Designing an antibody against an archaeal DUF59 protein

A phenylalanine in a proline-rich loop is the landmark of this binding site. The target is a DUF59 domain-containing protein from a Candidatus Bathyarchaeota archaeon, and the binder is an antibody Fv. All structures and binding effects here come from computation, not experiment.

Target: MFLQTRWFEAYRQEYMRPEKNMRGGEESMSMEYDVLSKAREAASGVVDPEIGLTLGELNLIKDVRREDDSIVVEFIATTPFCPLGEVLALMVRDAVKEAVKGEKVLVYIRKHLNEEGINERVNRDQ

Starting binder: VH: EVKLVESGGGLVQPGGSLRLACATSGFDFDSYVMSWVRQPPGKALEWLGFILSSSSGSTTEYSASVKGRFTISRDNSQSSLYLQMNTLRAEDSATYYCARFDVDVGYELKYWGQGTLVTVSA VL: DIVMTQSPSSLAVSAGEKVTMNCKSSQSFYFKFYKKYDLAWYQQKPGQSPKLLIYWASTRASGVPDRFTGSGSGTDFALTISSVQAEDLAVYYCKQKYSLITFGGGTKLEIK

This is the structural model for those sequences.
């Protein structure tokens, strides 16, 4: 299968569509959709320097969502032992923060041996 | 004070099953990645698999030699690691070790238990 | 799978001698951006569990004596003991974890 098909499937699974026909709050739902879409594009554009492909091309962006006042991005490590796991998480955080200025951003690496340590350091108040 | 103690080894028939346990103490078990490694008598060490921490969903990975026959699990309330071994074969006879990965030594196996012997024989 | 081949399979030396044992991998596992080899050395004394000596090919774990040195690059790695002590009687294993985890066959060191 082509990367475009995997890319679309990943977005579809991780993104909720607003029910515009059922609600009166169309503008606020549209703005939230735009913010989450920008966050997902930024995270997906981060390049893994060992592989030379983006996290989007590798289908490693697990989820992008709003939780309380924060935008949360979850991505999957390419290997449990990746020595660049923290570097990648910081690259994702910085890319998303730049794309959605003014939003609080939390980034979580998953399936990594040092997931807890990395996530704590990456999300520490900066 | 980190301690790992394996148990559950013994004599078992080919085709049988056995469940090994690794009781741990002296650290926050929930936060660590754990592994099983075996060693047939007089032979080299062989990695069997690992299980990630609870925050990582306790995801497992296995070597090709045991995938589909062995299952690694953890019970964080008892600070214990388990190895369920099914469809045992003579070549599964070995001393079985549990071990803990540590980030401060390049994600290597820093702490090991004493091992428990499994003998698969008719 | 990456195959790790150790040589020699055994050797015997007198206390105080220098020894070098070798570990060769079937393929390279260099993290090119991180500039590290994910190779470790473990020591297993008779009747004991393995003990980590070296990680990242050349970094000694805490408490490991200075006489132990890891080296190498590409697919060729070595563990050197500069002046062998009686307590160094053991089997030494190299291990990679770049692609799953595999140990070498071991090198048995005996002290005459």
């Amino acid at each position: 299968m082509f990367l475009q098909t995997r890319w679309f499937e990943a977005y579809r699974q991780e993104y909720m569509r607003p029910e515009k026909n059922m609600r009166g709050g169309e503008e606020s739902m549209s703005m939230e959709y735009d913010v989450l879409s920008k966050a997902r594009e930024a995270a997906s554009g981060v390049v893994d320097p060992e592989i030379g492909l983006t996290l989007g091309e590798l289908n490693l962006i697990k989820d992008v969502r709003r939780e309380d006042d924060s935008i949360v991005v979850e991505f999957i490590a390419t290997t449990p032992f990746c020595p660049l796991g923290e570097v990648l998480a910081l690259m994702v955080r910085d890319a998303v923060k730049e794309a959605v200025k003014g939003e609080k951003v939390l980034v979580y690496i998953r399936k990594h041996l040092n997931e807890e340590g990395i996530n704590e350091r990456v999300n520490r108040d900066q | 004070e980190v301690k790992l103690v394996e148990s559950g080894g013994g004599l078992v028939q080919p085709g049988g099953s056995l469940r090994l346990a690794c009781a741990t103490s002296g650290f926050d078990f929930d936060s660590y990645v754990m592994s099983w490694v075996r060693q047939p008598p007089g032979k080299a060490l062989e990695w069997l698999g690992f299980i990630l921490s609870s925050s990582s969903g306790s995801t497992t990975e296995y070597s090709a030699s045991v995938k589909g026959r062995f299952t690694i699990s953890r019970d964080n309330s008892q600070s214990s690691l388990y190895l369920q071994m099914n469809t045992l074969r003579a070549e599964d006879s070995a001393t079985y070790y549990c071990a803990r990965f540590d980030v401060d030594v390049g994600y290597e196996l820093k702490y090991w238990g004493q091992g428990t012997l499994v003998t698969v024989s008719a | 799978d990456i195959v790790m081949t150790q040589s020699p399979s055994s050797l015997a030396v007198s206390a105080g001698e220098k020894v070098t044992m070798n570990c060769k991998s079937s393929q390279s596992f260099y993290f090119k951006f991180y500039k590290k080899y994910d190779l470790a050395w473990y020591q297993q004394k008779p009747g004991q569990s393995p003990k980590l000596l070296i990680y990242w090919a050349s970094t000694r774990a805490s408490g490991v004596p200075d006489r132990f040195t890891g080296s190498g690059s590409g697919t060729d790695f070595a563990l050197t003991i500069s002046s062998v002590q009686a307590e160094d009687l053991a089997v030494y294993y190299c291990k990679q974890k770049y692609s799953l985890i595999t140990f070498g066959g071991g090198t048995k060191l005996e002290i005459k």

Numbering runs sequentially along each chain. Binder residues are marked heavy or light, and unmarked residues belong to the target. Initially, heavy F50, heavy F101, heavy Y107, light K97 and light I101 surround that phenylalanine, F81. The heavy loops also reach the stretch from K111 to E116, while CDR-L1 meets P49, E50, P83 and L84. Each candidate is made from, and compared with, the parent sequence, meaning the best design so far.

1. Problem: Do heavy L52Q, heavy S56Y and light D38V enhance binding? Solution: No, they reduce predicted binding, so the parent sequence stays. In its CDR-H2, heavy L52 rests against K111 and heavy S56 hydrogen-bonds to E115, while light D38 in CDR-L1 grazes F81. The candidate cannot be placed reliably on the target, leaving the cause unclear.

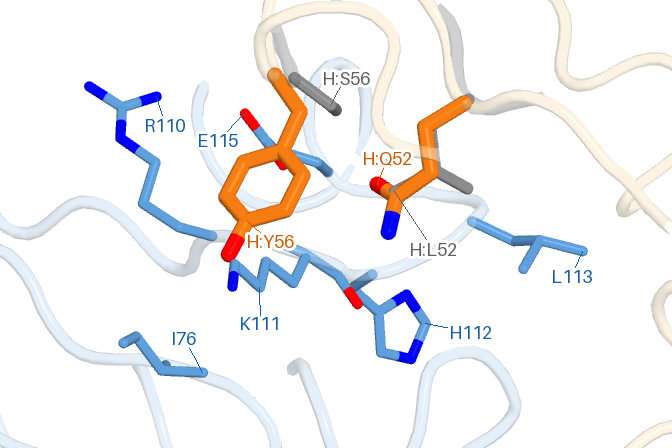
Heavy S56Y and heavy L52Q are overlaid on the parent pose near K111 and E115, with old side chains gray, new ones orange and target residues blue. Only one of the repeated predictions is pictured each time, with dashes for its possible hydrogen bonds; some don't hold up in repeat predictions, and the text doesn't count them.

2. Problem: Is heavy G57D with light A61L worth synthesizing for tighter binding? Solution: Yes, likely so: predicted binding improves greatly, and this becomes the parent sequence. Neither original residue has a steady contact. Heavy D57 in CDR-H2 now brushes the oppositely charged K62, while light L61 in CDR-L2 still has none. Heavy S55 gains a hydrogen bond to E115, heavy S56 gains one to the K111 backbone, and heavy V103 meets L113, though heavy Y107 leaves N114. The benefit may be indirect, and neither mutation can claim it alone.

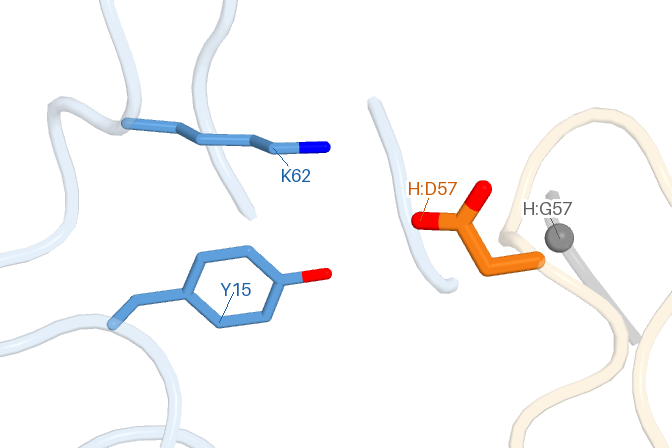
Heavy G57D is shown with target Y15 and K62, with the parent overlaid on the candidate's pose.

3. Problem: How does light F31Y affect recognition of the target? Solution: Predicted recognition improves, and the mutation joins the parent sequence. This CDR-L1 ring still lies against E50 and P83 but no longer against F2. Its new hydroxyl may suit the polar surroundings of E50, although no new contact explains the gain.

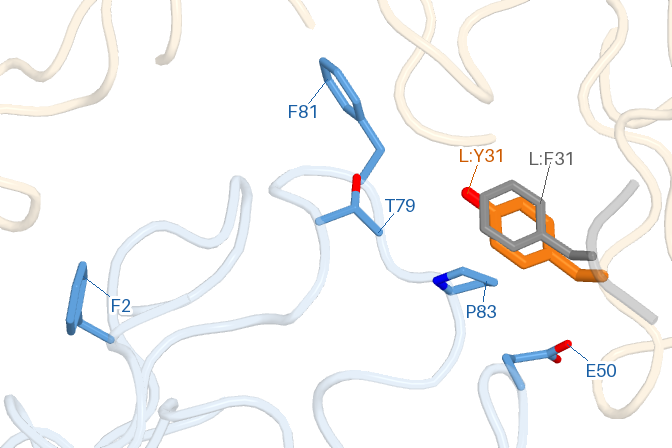
Light F31Y is shown with target F2, E50 and P83.

4. Problem: Do heavy V33L, heavy L52Y and heavy S56N enhance binding? Solution: Yes, predicted binding improves, and all three are carried forward. Heavy L33 in CDR-H1 keeps the contact with L113. In CDR-H2, heavy Y52 reaches P80 as well as K111, and heavy N56 adds a hydrogen bond to the K111 backbone while preserving the K111 and E115 contacts. Aromatic rings sit well on proline, and an amide offers several hydrogen bonds, but the individual contributions are unknown.

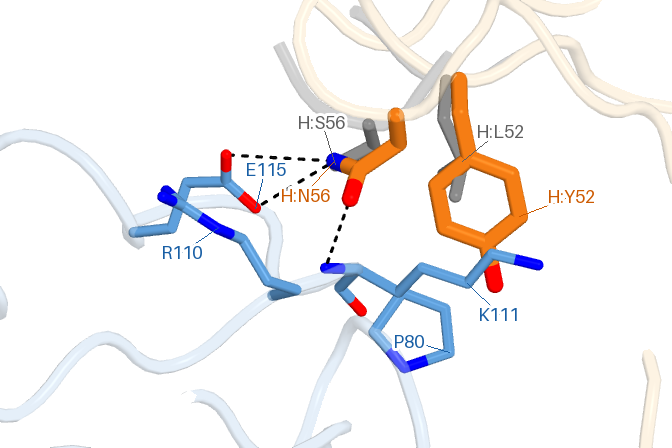
Heavy S56N and heavy L52Y are shown with target P80, K111 and E115, with the parent overlaid on the candidate's pose.

5. Problem: Is heavy S54K with heavy G106Q worth synthesizing? Solution: No, it is predicted to bind far worse and is dropped. Heavy position 54 in CDR-H2 has no steady contact before or after. In CDR-H3, the glycine has none either, while heavy Q106 skims F81 and P83. Light Y34 loses its backbone hydrogen bond to E50 and bonds to the P83 backbone instead, and light K32 replaces light F33 in packing against E50. The glutamine may be displacing CDR-L1.

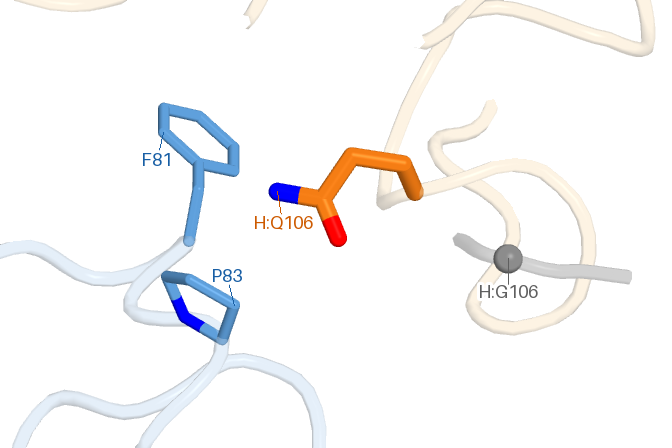
Heavy G106Q is shown with target F81 and P83.

6. Problem: What do heavy N56Q, light F33Y and light Y34L do to recognition? Solution: Predicted recognition suffers, and the parent sequence stands. Both CDR-L1 replacements keep their contacts around E50 and L84. Heavy Q56 still bonds to E115 but trades K111 for the H112 backbone, and the hydrogen bonds from heavy S31 to E116 and heavy S55 to E115 disappear. Those losses may contribute, as may the missing ring of light Y34.

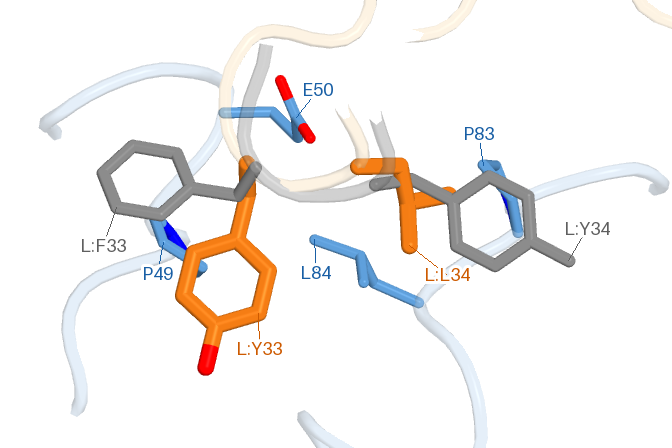
Light F33Y and light Y34L are shown with target P49, E50, P83 and L84.

7. Problem: Does heavy G106Q with light F33Y enhance binding? Solution: No, predicted binding falls sharply, and neither is kept. Light Y33 retains L84 and its backbone bond to E50, but exchanges packing against P49 and E50 for V87. Heavy Q106 again grazes F81 and P83, light Y34 again loses its bond to E50, and heavy V103 leaves L113. The resemblance to candidate 5 casts suspicion on the glutamine.

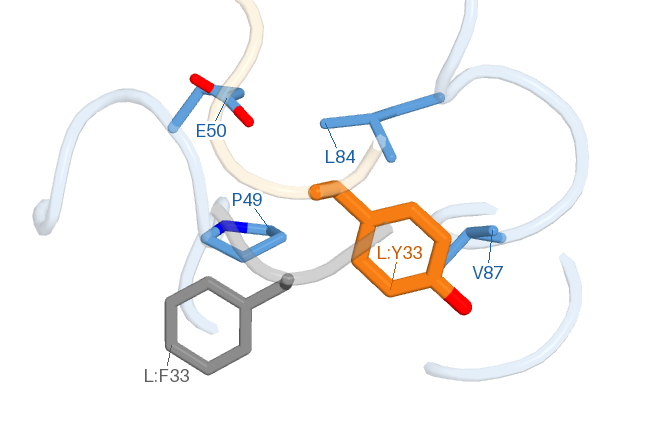
Light F33Y is shown with target P49, E50, L84 and V87.

8. Problem: Is light F33Y with light Y34L worth making for tighter binding? Solution: No, it is expected to bind worse and is set aside. Light Y33 loses P49, while light L34 keeps only P83, giving up L84 and its backbone bond to E50. Although light K32 now leans on E50, the loop seems to cover this largely hydrophobic patch less fully.

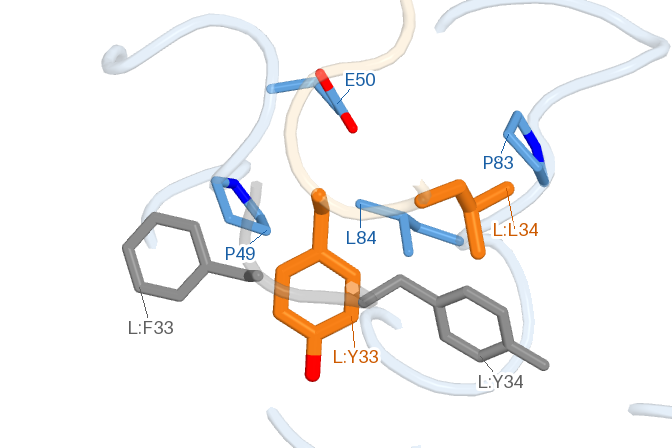
Light F33Y and light Y34L appear beside target P49, E50, P83 and L84.

9. Problem: How does recognition respond to heavy N56Q with light Y34L? Solution: It suffers in the prediction, so the parent sequence remains. Heavy Q56 holds neither K111 nor E115, whereas light L34 keeps the tyrosine's contacts. Candidates 6, 8 and 9 all share light Y34L, which suggests that the ring matters, though none tests it alone.

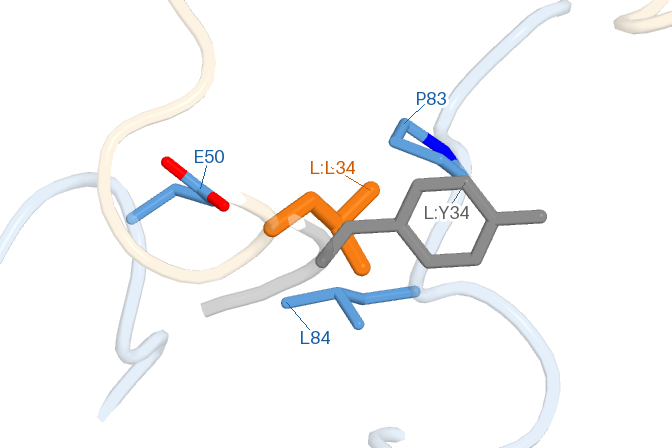
Light Y34L is shown with target E50, P83 and L84.

10. Problem: Does light F33Y with light L100G enhance binding? Solution: No, predicted binding is about the same, and the parent sequence stays. Light Y33 reproduces the phenylalanine's contacts with P49, E50 and L84. In CDR-L3, light L100 has no steady contact, and the glycine only brushes R6 and W7. The extra hydroxyl appears tolerable in this combination.

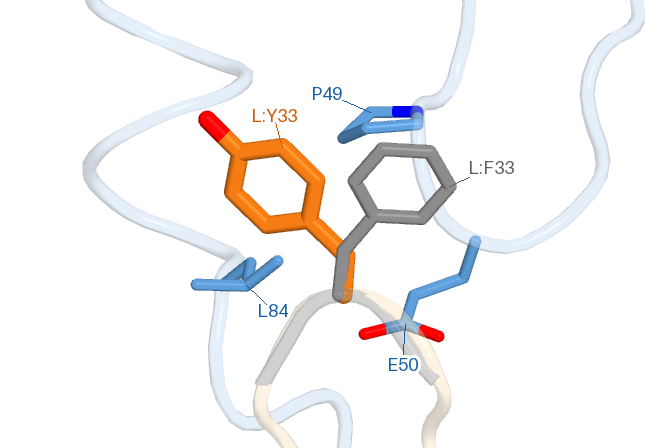
Light F33Y is shown with target P49, E50 and L84, with the parent overlaid on the candidate's pose.

11. Problem: Is a candidate with heavy F101W, light K97R and light Y98K worth synthesizing? Solution: Probably not; predicted binding looks unchanged, and it is not adopted. Heavy W101 in CDR-H3 still meets F81 and L113. In CDR-L3, light R97 still meets F81, and light K98 gives up a faint contact with M1. Heavy L33 also reaches P80 and F81. The pocket seems to accept larger residues of similar chemistry without net benefit.

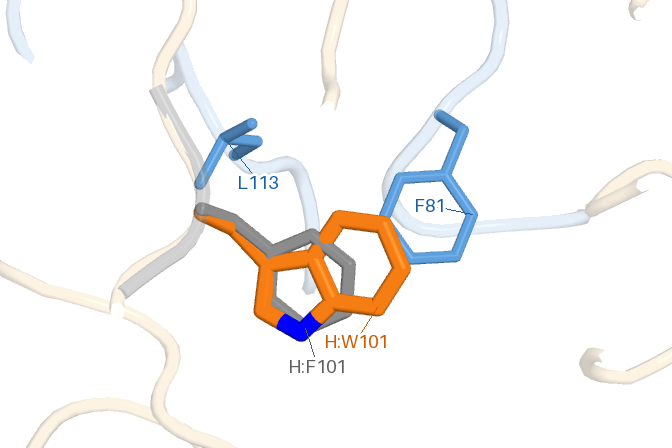
Heavy F101W is shown with target F81 and L113.

12. Problem: What is the effect of heavy S31L, heavy Y107S and light K32P on recognition? Solution: Modelled recognition looks essentially the same, so the parent sequence holds. Heavy L31 in CDR-H1 replaces a hydrogen bond to E116 with packing. Heavy S107 in CDR-H3 keeps F81 and L113 but loses H112. Light P32, lacking a backbone NH, loses the hydrogen bond to E50, and light F33 stops packing there. The contacts do not explain why these losses cost so little.

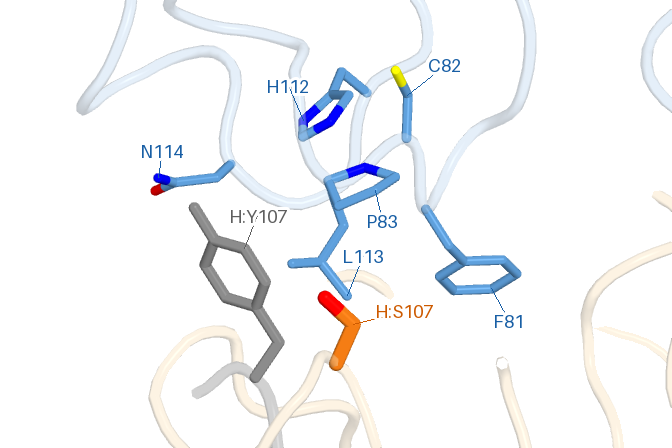
Heavy Y107S is shown with target F81, H112 and L113.

13. Problem: Do heavy Y107V, light F33M and light K97I enhance binding? Solution: No, they greatly reduce predicted binding and are discarded. In the parent sequence, heavy Y107 and light K97 flank F81, while light F33 covers P49, E50 and L84. No dependable pose emerges for the candidate. Disturbing both patches at once may be too much, but no single mutation can be blamed.

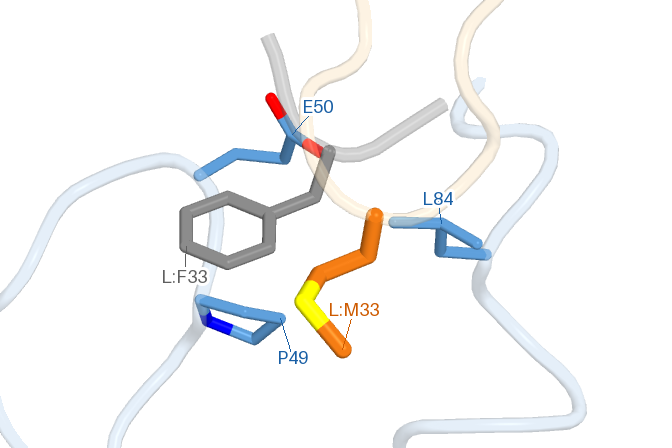
Light F33M is shown with target P49, E50 and L84.

14. Problem: Is heavy D102E with light Y31D worth synthesizing? Solution: No, it is predicted to bind far worse and is dropped. Heavy position 102 in CDR-H3 only grazes L113 either way. Light D31 loses the contact with P83 and puts a negative charge beside E50, whose hydrogen bonds to the backbones of light K32, light F33 and light Y34 all vanish. Repulsion between the carboxylates is the likeliest explanation, though the mutations are not separated.

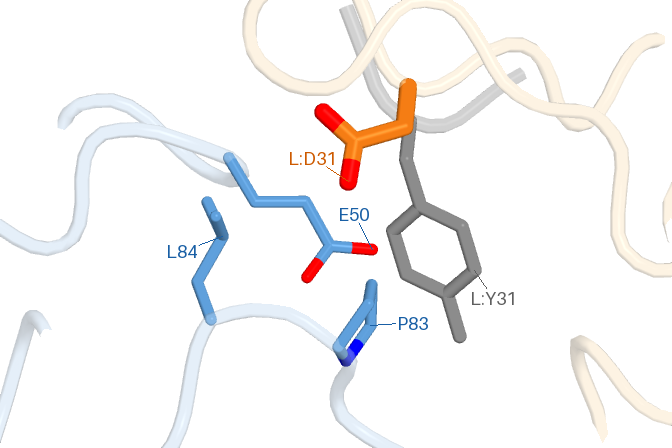
Light Y31D is shown with target E50, P83 and L84, with the parent overlaid on the candidate's pose.

15. Problem: How does heavy G106Q alone affect recognition? Solution: Predicted recognition suffers badly, and the glycine stays. The glutamine gains a hydrogen bond to the F81 backbone, and light K32 and heavy Y107 add contacts with E50 and N114, respectively. Yet heavy V103 leaves L113, and light Y34 loses its backbone bond to E50, as in candidates 5 and 7. This mutation is enough to do the harm, perhaps because the site lacks room for it or CDR-H3 needs glycine's flexibility.

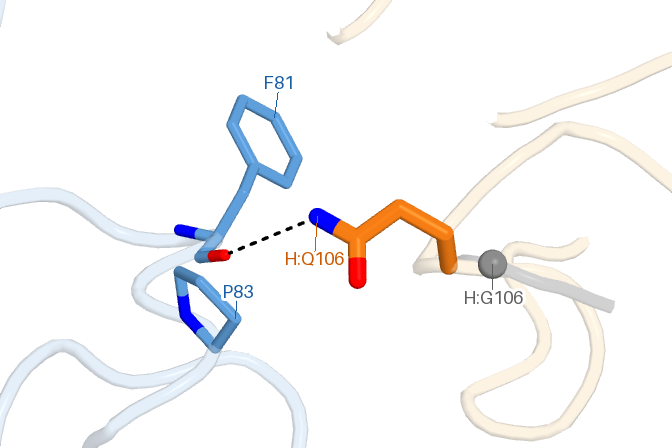
Heavy G106Q is shown with target F81 and P83, with the parent overlaid on the candidate's pose.

16. Problem: Does heavy L33P with heavy N56S enhance binding? Solution: No, it reduces predicted binding and is not kept. Heavy P33 still touches L113, and heavy S56 bonds to E115 but lets go of K111. Heavy V103 loses L113, while heavy S55 gains E116 and heavy Y107 gains N114. Either the lost K111 contacts or proline's constraint on CDR-H1 could be responsible.

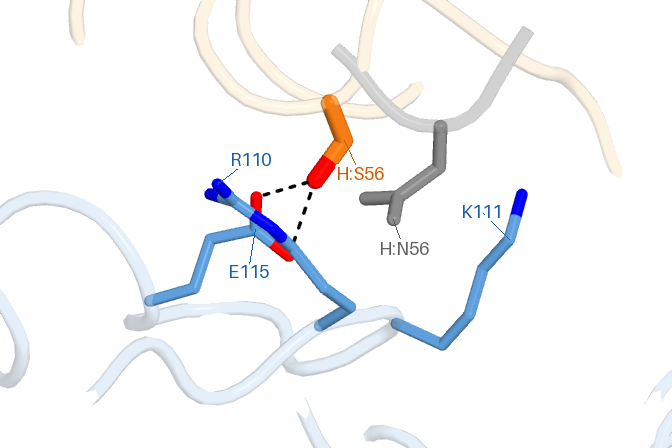
Heavy N56S is shown with target R110, K111 and E115.

The best design overall is candidate 4, carrying heavy V33L, heavy L52Y, heavy S56N, heavy G57D, light F31Y and light A61L. Its interface is modelled with confidence, and it is predicted to bind far better than the start.

Final binder: VH: EVKLVESGGGLVQPGGSLRLACATSGFDFDSYLMSWVRQPPGKALEWLGFIYSSSNDSTTEYSASVKGRFTISRDNSQSSLYLQMNTLRAEDSATYYCARFDVDVGYELKYWGQGTLVTVSA VL: DIVMTQSPSSLAVSAGEKVTMNCKSSQSFYYKFYKKYDLAWYQQKPGQSPKLLIYWASTRLSGVPDRFTGSGSGTDFALTISSVQAEDLAVYYCKQKYSLITFGGGTKLEIK

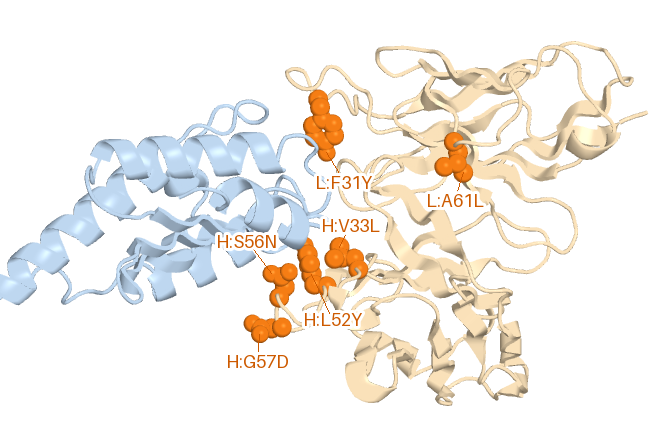
The final complex shows the target in pale blue and the binder in pale orange, with side chains that differ from the start as orange spheres.

The predictions favor a largely aromatic and hydrophobic pocket around F81, built from heavy F50, heavy F101, heavy Y107, light I101 and the long side chain of light K97, with heavy L33 and heavy V103 covering L113. At E50 they favor backbone hydrogen bonds from CDR-L1, with the rings of light Y31, light F33 and light Y34 spread over P49, P83 and L84. In CDR-H2 they favor a ring at heavy 52 against P80 and K111, and short polar residues, heavy S55 and heavy N56, facing E115. Heavy D57 and light L61 are best kept together, despite making little direct contact.

The predictions argue most clearly against glutamine in place of heavy G106. Evidence from combined mutations also warns against an acid at light 31 beside E50, leucine at light 34, and trimming the residues around F81 and E50 simultaneously.